Substitutions in a helical minibinder against a Dubosiella protein

A protein surface that mixes exposed hydrocarbon with charged side chains and a loop poses a chemical problem: a binder must cover the nonpolar atoms while leaving the polar ones in water or giving them new partners. The CXXX repeat peptide modification system protein from Dubosiella presented such a site to a 92-residue minibinder. All structures and binding outcomes described here were computed predictions, and none was measured in an experiment.

Target sequence: MNIEYALSDEDLEFIKNVFEKKLALEALIKSEGISANLMKDLISTYSQINAEYTNWWSKKIKELNLENSNYELQVDFENKRIVNI

Starting binder sequence: SRRLTRLKKEAIAAINGFLAVVLALLGAKKEQKEQGKKKDTPKVKKLKKEVRKAFAEVQKRIKAVKDASPEAAKPLLIKLKALGRLKDWVLN

In silico complex, binder last:
């Protein structure tokens, strides 16, 4: 069964910004040459951003009544929808 | 070569300097929010200026590596993309 759930502009802007921050921090954490003290602070910042990302998904999964499903979900930013993979 | 090694070390130092200022700015923005202030504090304004200066230094140092060895610059250019996203985030 295909899942398509339209996102408001407010939701889309929020999750886009959080997702982009998450990806940028992941790329920096994986990189070489960052001092140990800065790496600790980067990981802490990443944890905060990842919590925002996870909380948003938890809320959307409840709204879609998918708490007990095995669907893998993603945001389709081009079409402004949540879709299953 | 000694020159390429020095250029790479300078680029990495610039990246670490930029990240330190970005993280300081994030901390200062958190303090501003906790104090209920809507406008940038003097500390936030100063740190935004430092972030812009530090990012320009990162660009300069990565370009110097690229001019010396395009191959050596590849991982630094990937980092620069992520650093640019962080810069845009913290300056908004």
């Amino acid at each position: 069964m295909n899942i398509e759930y339209a996102l408001s502009d407010e939701d889309l802007e929020f999750i886009k910004n959080v997702f982009e921050k998450k990806l940028a921090l992941e790329a920096l954490i994986k990189s070489e040459g960052i001092s140990a003290n800065l790496m600790k602070d980067l990981i802490s910042t990443y944890s905060q951003i990842n919590a925002e990302y996870t909380n948003w998904w938890s809320k959307k999964i409840k709204e879609l009544n998918l708490e007990n499903s095995n669907y893998e979900l993603q945001v389709d930013f081009e079409n402004k929808r949540i879709v299953n993979i | 070569s000694r020159r390429l090694t020095r250029l790479k070390k300078e680029a990495i130092a610039a990246i670490n300097g930029f990240l330190a200022v970005v993280l300081a700015l994030l901390g200062a923005k958190k303090e501003q929010k906790e104090q209920g202030k809507k406008k940038d504090t003097p500390k936030v304004k100063k740190l935004k200026k430092e972030v812009r200066k530090a990012f320009a230094e990162v660009q300069k140092r990565i370009k110097a590596v690229k001019d010396a060895s395009p191959e050596a610059a590849k991982p630094l250019l990937i980092k620069l993309k992520a650093l640019g996203r962080l810069k845009d985030w913290v300056l908004n």

The binder met the target with helices 1 and 3. Each trial altered the best binder so far, called the parent, and was compared with it. Substitutions were carried forward only where stated.

1. L19E replaced a helix 1 leucine that lay against target Ile34 and Leu42. Predicted affinity fell sharply. The variant had no reliable placement on the target, probably because burying a carboxylate among aliphatic side chains costs hydration and returns little.

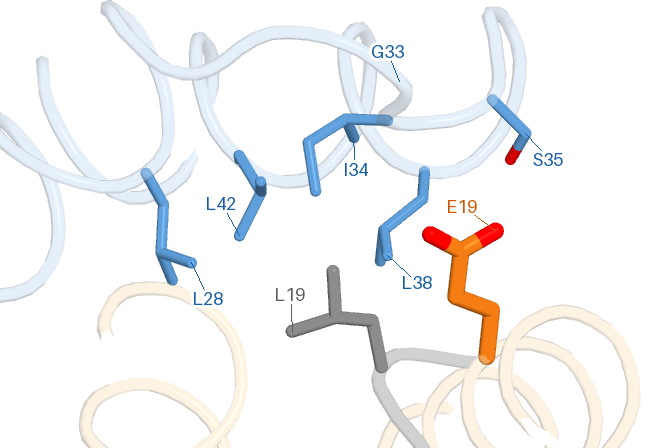
L19E is shown with the old side chain in gray, the new one in orange, and target residues including Ile34, Leu38 and Leu42 in blue. The close-ups each come from a single predicted structure, whose polar contacts are dashed; some don't hold up in repeat predictions, and the text doesn't count them.

2. A82M lengthened a helix 3 alanine that touched target Ala24 and Leu28. The substitution was predicted to be deleterious. No dependable complex emerged, suggesting that the helices approached too closely here to admit methionine.

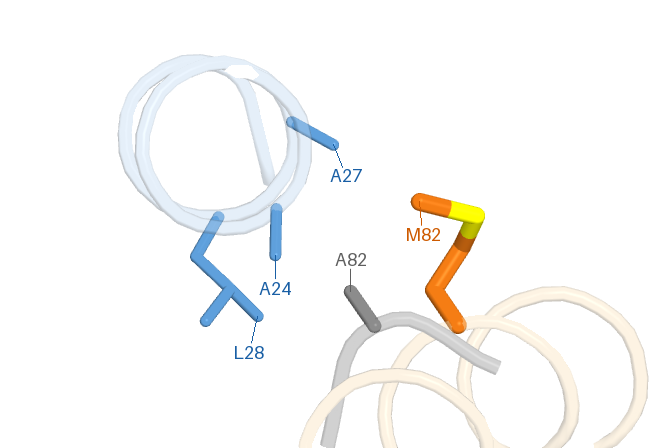
A82M is shown beside target Ala24, Ala27 and Leu28.

3. N16S shortened a helix 1 asparagine that hydrogen-bonded to the backbone of target Gly33 and Ser35 and rested on Leu38. The variant scored far below the parent, and its binding mode was uncertain. Serine can form hydrogen bonds, but it probably lacked the reach and the paired donor and acceptor groups of the amide.

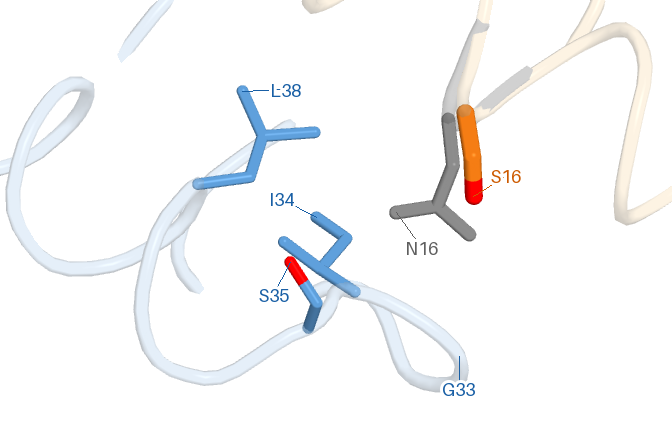
N16S is shown with target Gly33, Ile34, Ser35 and Leu38.

4. L83Q+L86E changed two helix 3 leucines: Leu83 contacted target Leu28, while Leu86 only grazed target Leu25 and Leu28. The pair was predicted to impair binding. New contacts could not be assigned. Polar groups presumably suited this leucine surface poorly, although the effects of the two substitutions could not be separated.

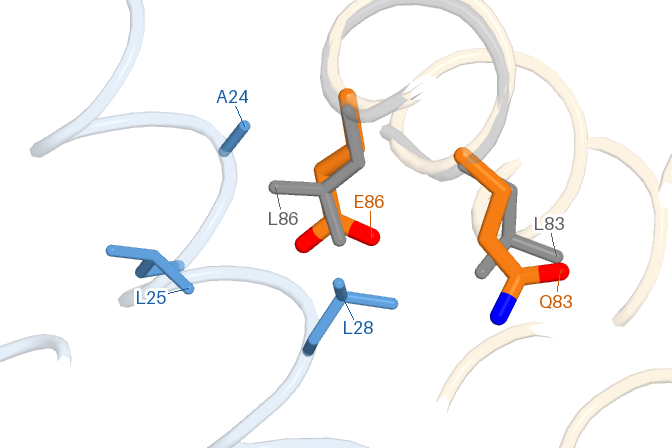
L83Q+L86E is superimposed on the parent's pose, near target Ala24, Leu25 and Leu28.

5. L23R placed a positive charge on helix 1, where leucine had lain against target Asp41. Predicted affinity fell. No trustworthy arrangement was found, and thus no evidence of a salt bridge. A nearby opposite charge may not have repaid the cost of partly desolvating arginine.

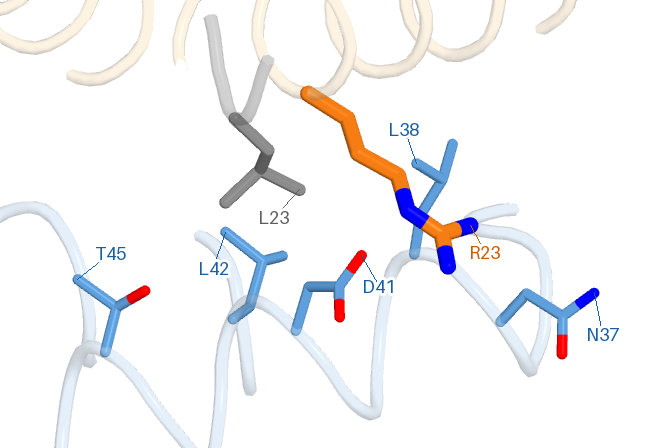
L23R is shown with target residues including Leu38, Asp41 and Leu42.

6. K79S replaced a helix 3 lysine that leaned on target Ser31 and hydrogen-bonded to the backbone of Glu32. The substitution was predicted to improve binding, and the variant became the parent. Binder Ser79 only brushed target Leu28 and Ser31, so the contacts did not explain the gain. Possibly a short side chain was less costly to hold beside the loop.

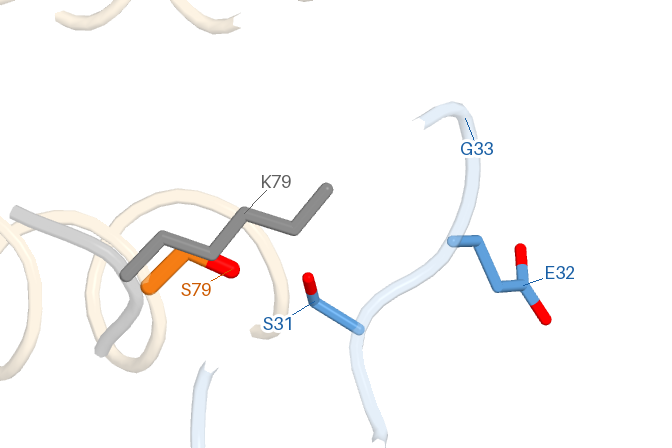
K79S is shown beside target Ser31, Glu32 and Gly33.

7. A82F+W89Q altered helix 3 at Ala82, which in this parent touched target Leu28, and at Trp89, which covered target Lys21, Thr45 and Ile49. The combination was predicted to be strongly deleterious. The binder could not be placed with confidence. Crowding at position 82, loss of the broad indole at 89, or both could have been responsible.

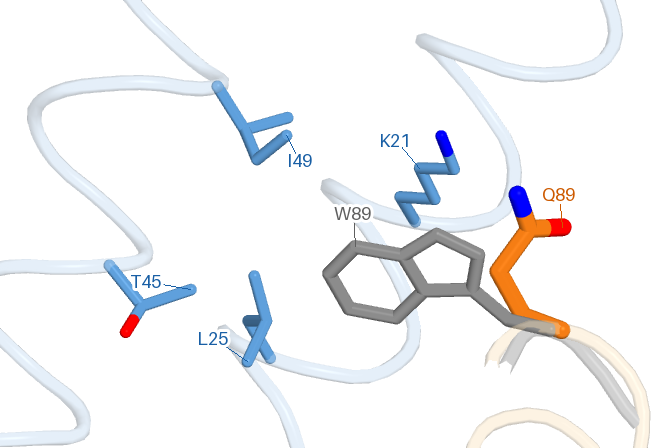
W89Q is superimposed on the parent's pose, with target Lys21, Leu25, Thr45 and Ile49.

8. N16Y+L23F put aromatic rings on helix 1 in place of Asn16, which bonded to the target's loop backbone, and Leu23, which touched target Asp41. This variant scored far below the parent and gave no credible complex. Loss of the amide's hydrogen bonds was a plausible cause, but this trial alone could not assign the effect to either substitution.

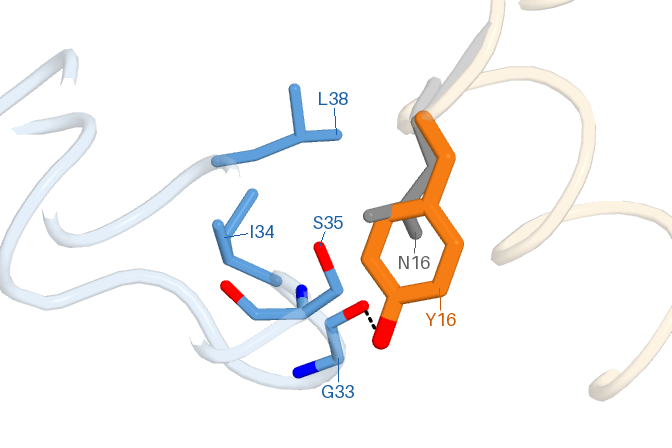
N16Y is shown with target Gly33, Ile34, Ser35 and Leu38.

9. W89Y exchanged one aromatic residue for another at the helix 3 contact with target Lys21, Thr45 and Ile49. Predicted affinity fell steeply, and the interface was no longer well defined. Aromatic character alone was evidently insufficient; the smaller, hydroxyl-bearing ring probably matched this patch less well than indole.

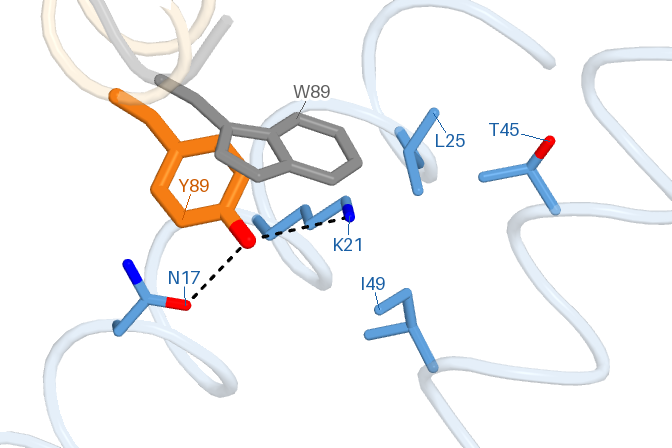
W89Y is shown among target residues including Lys21, Thr45 and Ile49.

10. L19Y+A82V enlarged binder Leu19, which contacted target Ile34 and Leu42, and binder Ala82, which contacted target Leu28. Together they were predicted to impair binding severely. No reliable contacts could be read. Either side chain might have overfilled a closely fitted space.

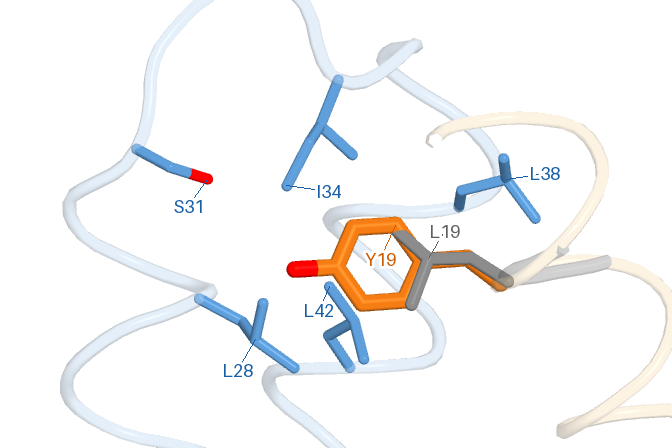
L19Y is overlaid on the parent's pose, near target residues including Ile34, Leu38 and Leu42.

11. L19N put an amide of roughly leucine's shape at the helix 1 contact with target Ile34 and Leu42. The substitution was predicted to be strongly deleterious, and the binder's position became uncertain. Since asparagine is neutral, this result and trial 1 together suggested a need for nonpolar surface, beyond the mere absence of charge.

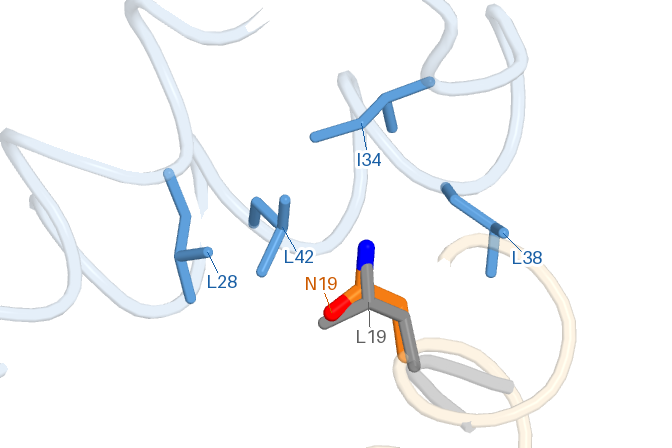
L19N is overlaid on the parent's pose, with target Leu28, Ile34, Leu38 and Leu42.

12. A20W+L83I changed Ala20 of helix 1, in marginal contact with target Leu38, and Leu83 of helix 3, which rested on target Leu28. The variant scored far below the parent, with no convincing bound arrangement. Tryptophan may have been too bulky, or the β-branched isoleucine may have fitted differently from leucine.

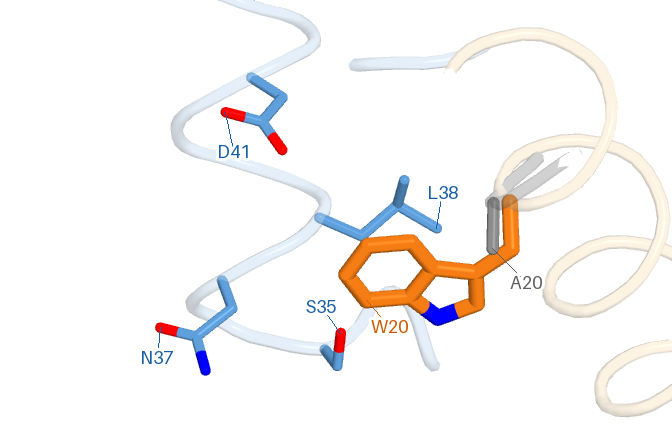
A20W is shown beside target Ser35, Asn37, Leu38 and Asp41.

13. S69N+S79A replaced two binder serines: Ser69, in a loop with no persistent target contact, and Ser79, which lightly touched target Leu28 and Ser31. A large fall in predicted affinity followed, leaving no interpretable interface. Loss of the hydroxyl at position 79 was one possible cause, but an effect of Asn69 on the binder's loop could not be excluded.

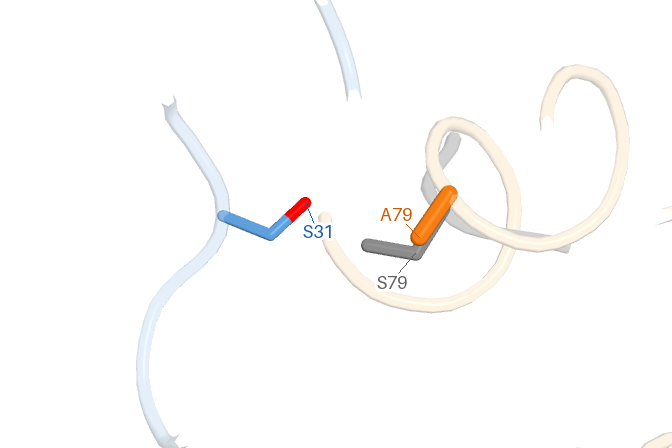
S79A is shown next to target Ser31.

14. L19Q+L83I altered binder Leu19, against target Ile34 and Leu42, and binder Leu83, against target Leu28. The pair was predicted to impair binding greatly and yielded no dependable complex. A penalty for glutamine would have agreed with the other polar replacements at position 19, although L83I might also have contributed.

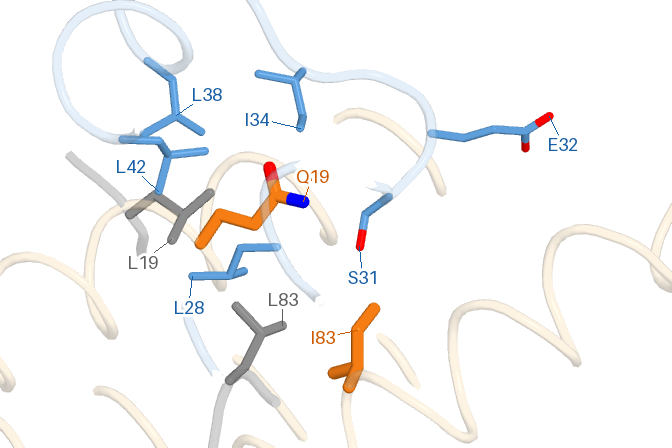
L19Q+L83I is shown with target residues including Leu28, Ile34 and Leu42.

15. S79T added a methyl group to the helix 3 serine that skimmed target Leu28 and Ser31. The substitution was predicted to be beneficial and was carried forward. Binder Thr79 formed a hydrogen bond to target Ser31, perhaps because branching held its hydroxyl in a suitable orientation while the side chain stayed short.

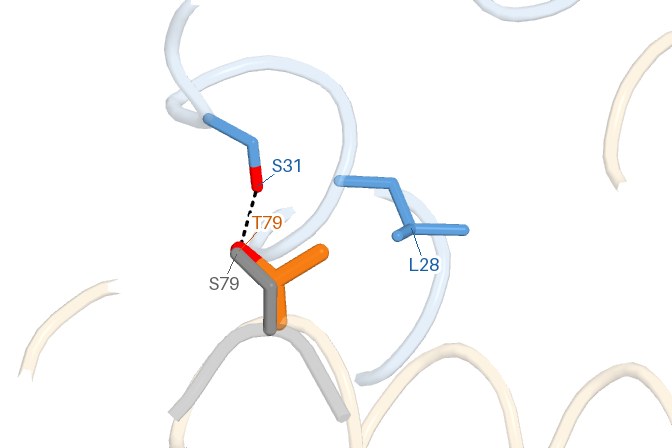
S79T is shown with target Leu28 and Ser31.

16. T79Q+W89I replaced two helix 3 residues, the threonine bonded to target Ser31 and the tryptophan spanning target Lys21, Thr45 and Ile49. The variant scored below the parent. Binder Gln79 kept a hydrogen bond to Ser31 and added one to the backbone of target Glu32, while Ile89 touched target Glu20 and Lys21 but not Thr45 or Ile49. Helix 1 gained contacts with target Leu38, Leu42 and Thr45, whereas binder Ala82 and Arg85 lost theirs with target Ala24. Poorer seating of helix 3 may have outweighed the additions, though neither substitution was isolated.

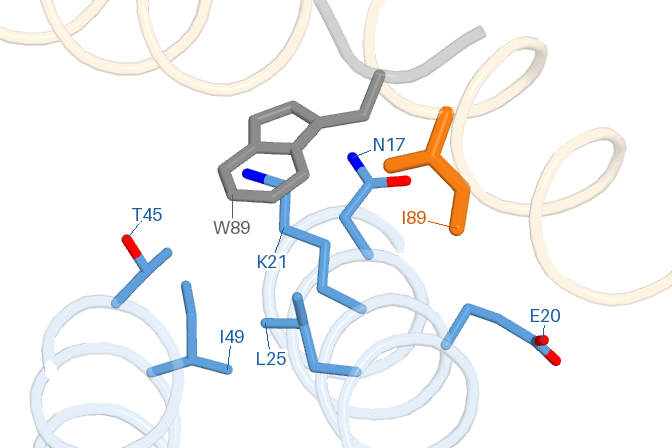
W89I is shown among target residues including Glu20, Lys21, Thr45 and Ile49.

17. I15V+L23F changed helix 1 at Ile15, which had no consistent target contact, and Leu23, which lay against target Asp41. Predicted affinity rose, and both substitutions passed into the new parent. Val15 still made no lasting contact, but Phe23 reached target Leu42 as well as Asp41, and binder Leu19 gained contact with target Leu38. Wider nonpolar coverage by the ring was a likely explanation, although Val15 could have helped indirectly.

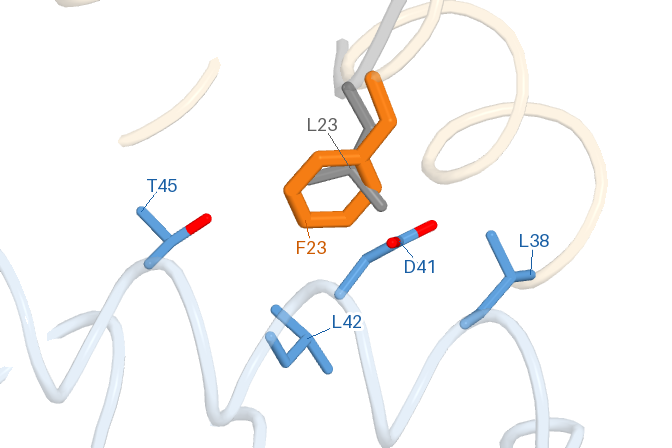
L23F is shown beside target Leu38, Asp41, Leu42 and Thr45.

18. N16Y, now made alone, replaced the binder amide that bonded to the backbone of target Gly33 and Ser35 and touched Leu38. It was predicted to be strongly deleterious, and no secure placement remained. Tyrosine probably could not reproduce the amide's fit to the loop. With trial 17, this pointed to N16Y as the main liability in trial 8.

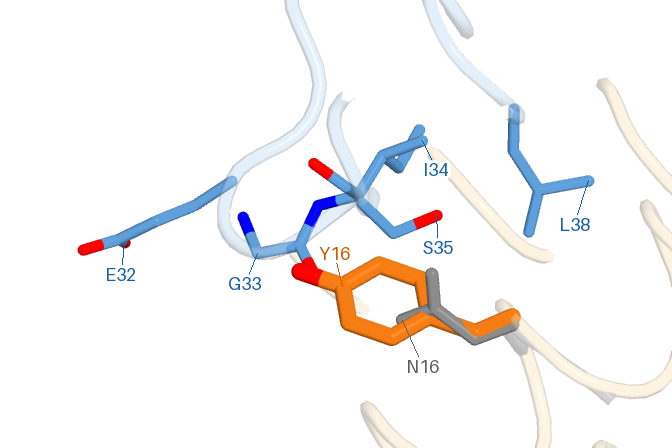
N16Y is superimposed on the parent's pose, near target residues including Gly33, Ser35 and Leu38.

19. V22L enlarged a helix 1 valine that made no sustained contact with the target. The substitution was predicted to be neutral, and the parent was retained. Leu22 likewise stayed out of the interface. Binder Leu86 settled against target Leu25 and Leu28, but these added contacts brought no clear advantage.

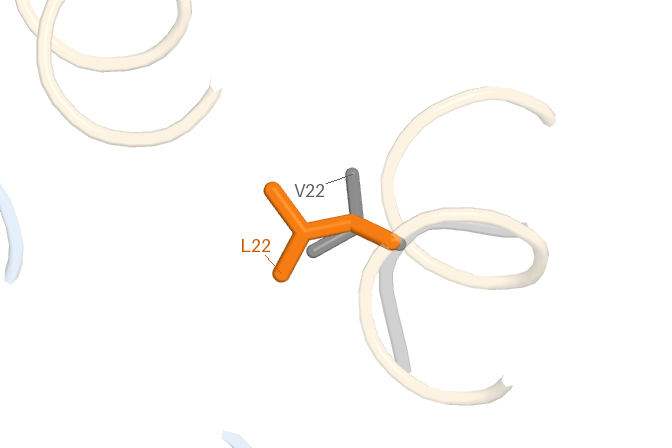
V22L is shown with no target residue near enough to be drawn.

The best design was that of trial 17, which differed from the start by I15V+L23F+K79T. It scored far above the starting binder, and its interface was predicted with confidence.

Final binder sequence: SRRLTRLKKEAIAAVNGFLAVVFALLGAKKEQKEQGKKKDTPKVKKLKKEVRKAFAEVQKRIKAVKDASPEAAKPLLITLKALGRLKDWVLN

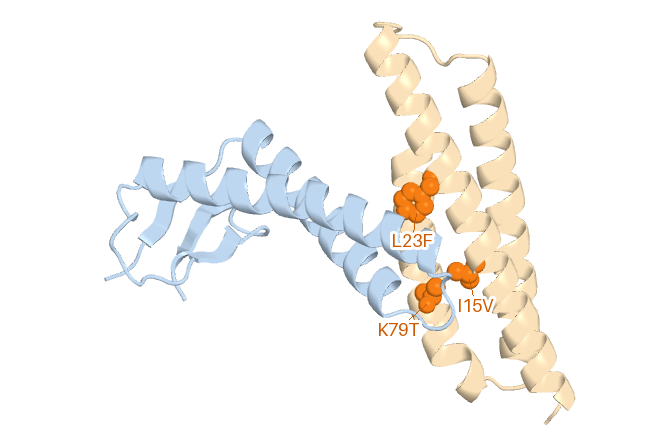
The whole final complex is shown with the target in pale blue, the binder in pale orange, and the side chains that differ from the start as orange spheres.

On binder helix 1, the predictions favored asparagine at position 16 to hydrogen-bond to the target's loop backbone, and leucine at 19 to fit against target Ile34, Leu38 and Leu42. Phenylalanine at 23, introduced together with valine at 15, extended this nonpolar contact. On helix 3 they favored threonine at 79, a short hydrogen-bonding partner for target Ser31, along with a small alanine at 82 and a broad tryptophan at 89. Binder Leu83 appeared suited to target Leu28, although it was changed only in pairs. The contact of binder Ile12 with target Gly33 and the salt bridge from binder Arg85 to target Glu20 completed the modelled interface, but their importance was untested.

The predictions disfavored polar or charged residues at position 19, serine or tyrosine at 16, arginine at 23, added bulk at 82 and smaller replacements for tryptophan at 89. Overall, they favored a binder that covered the target's helices with closely sized nonpolar side chains and met its loop with short, well-placed polar ones.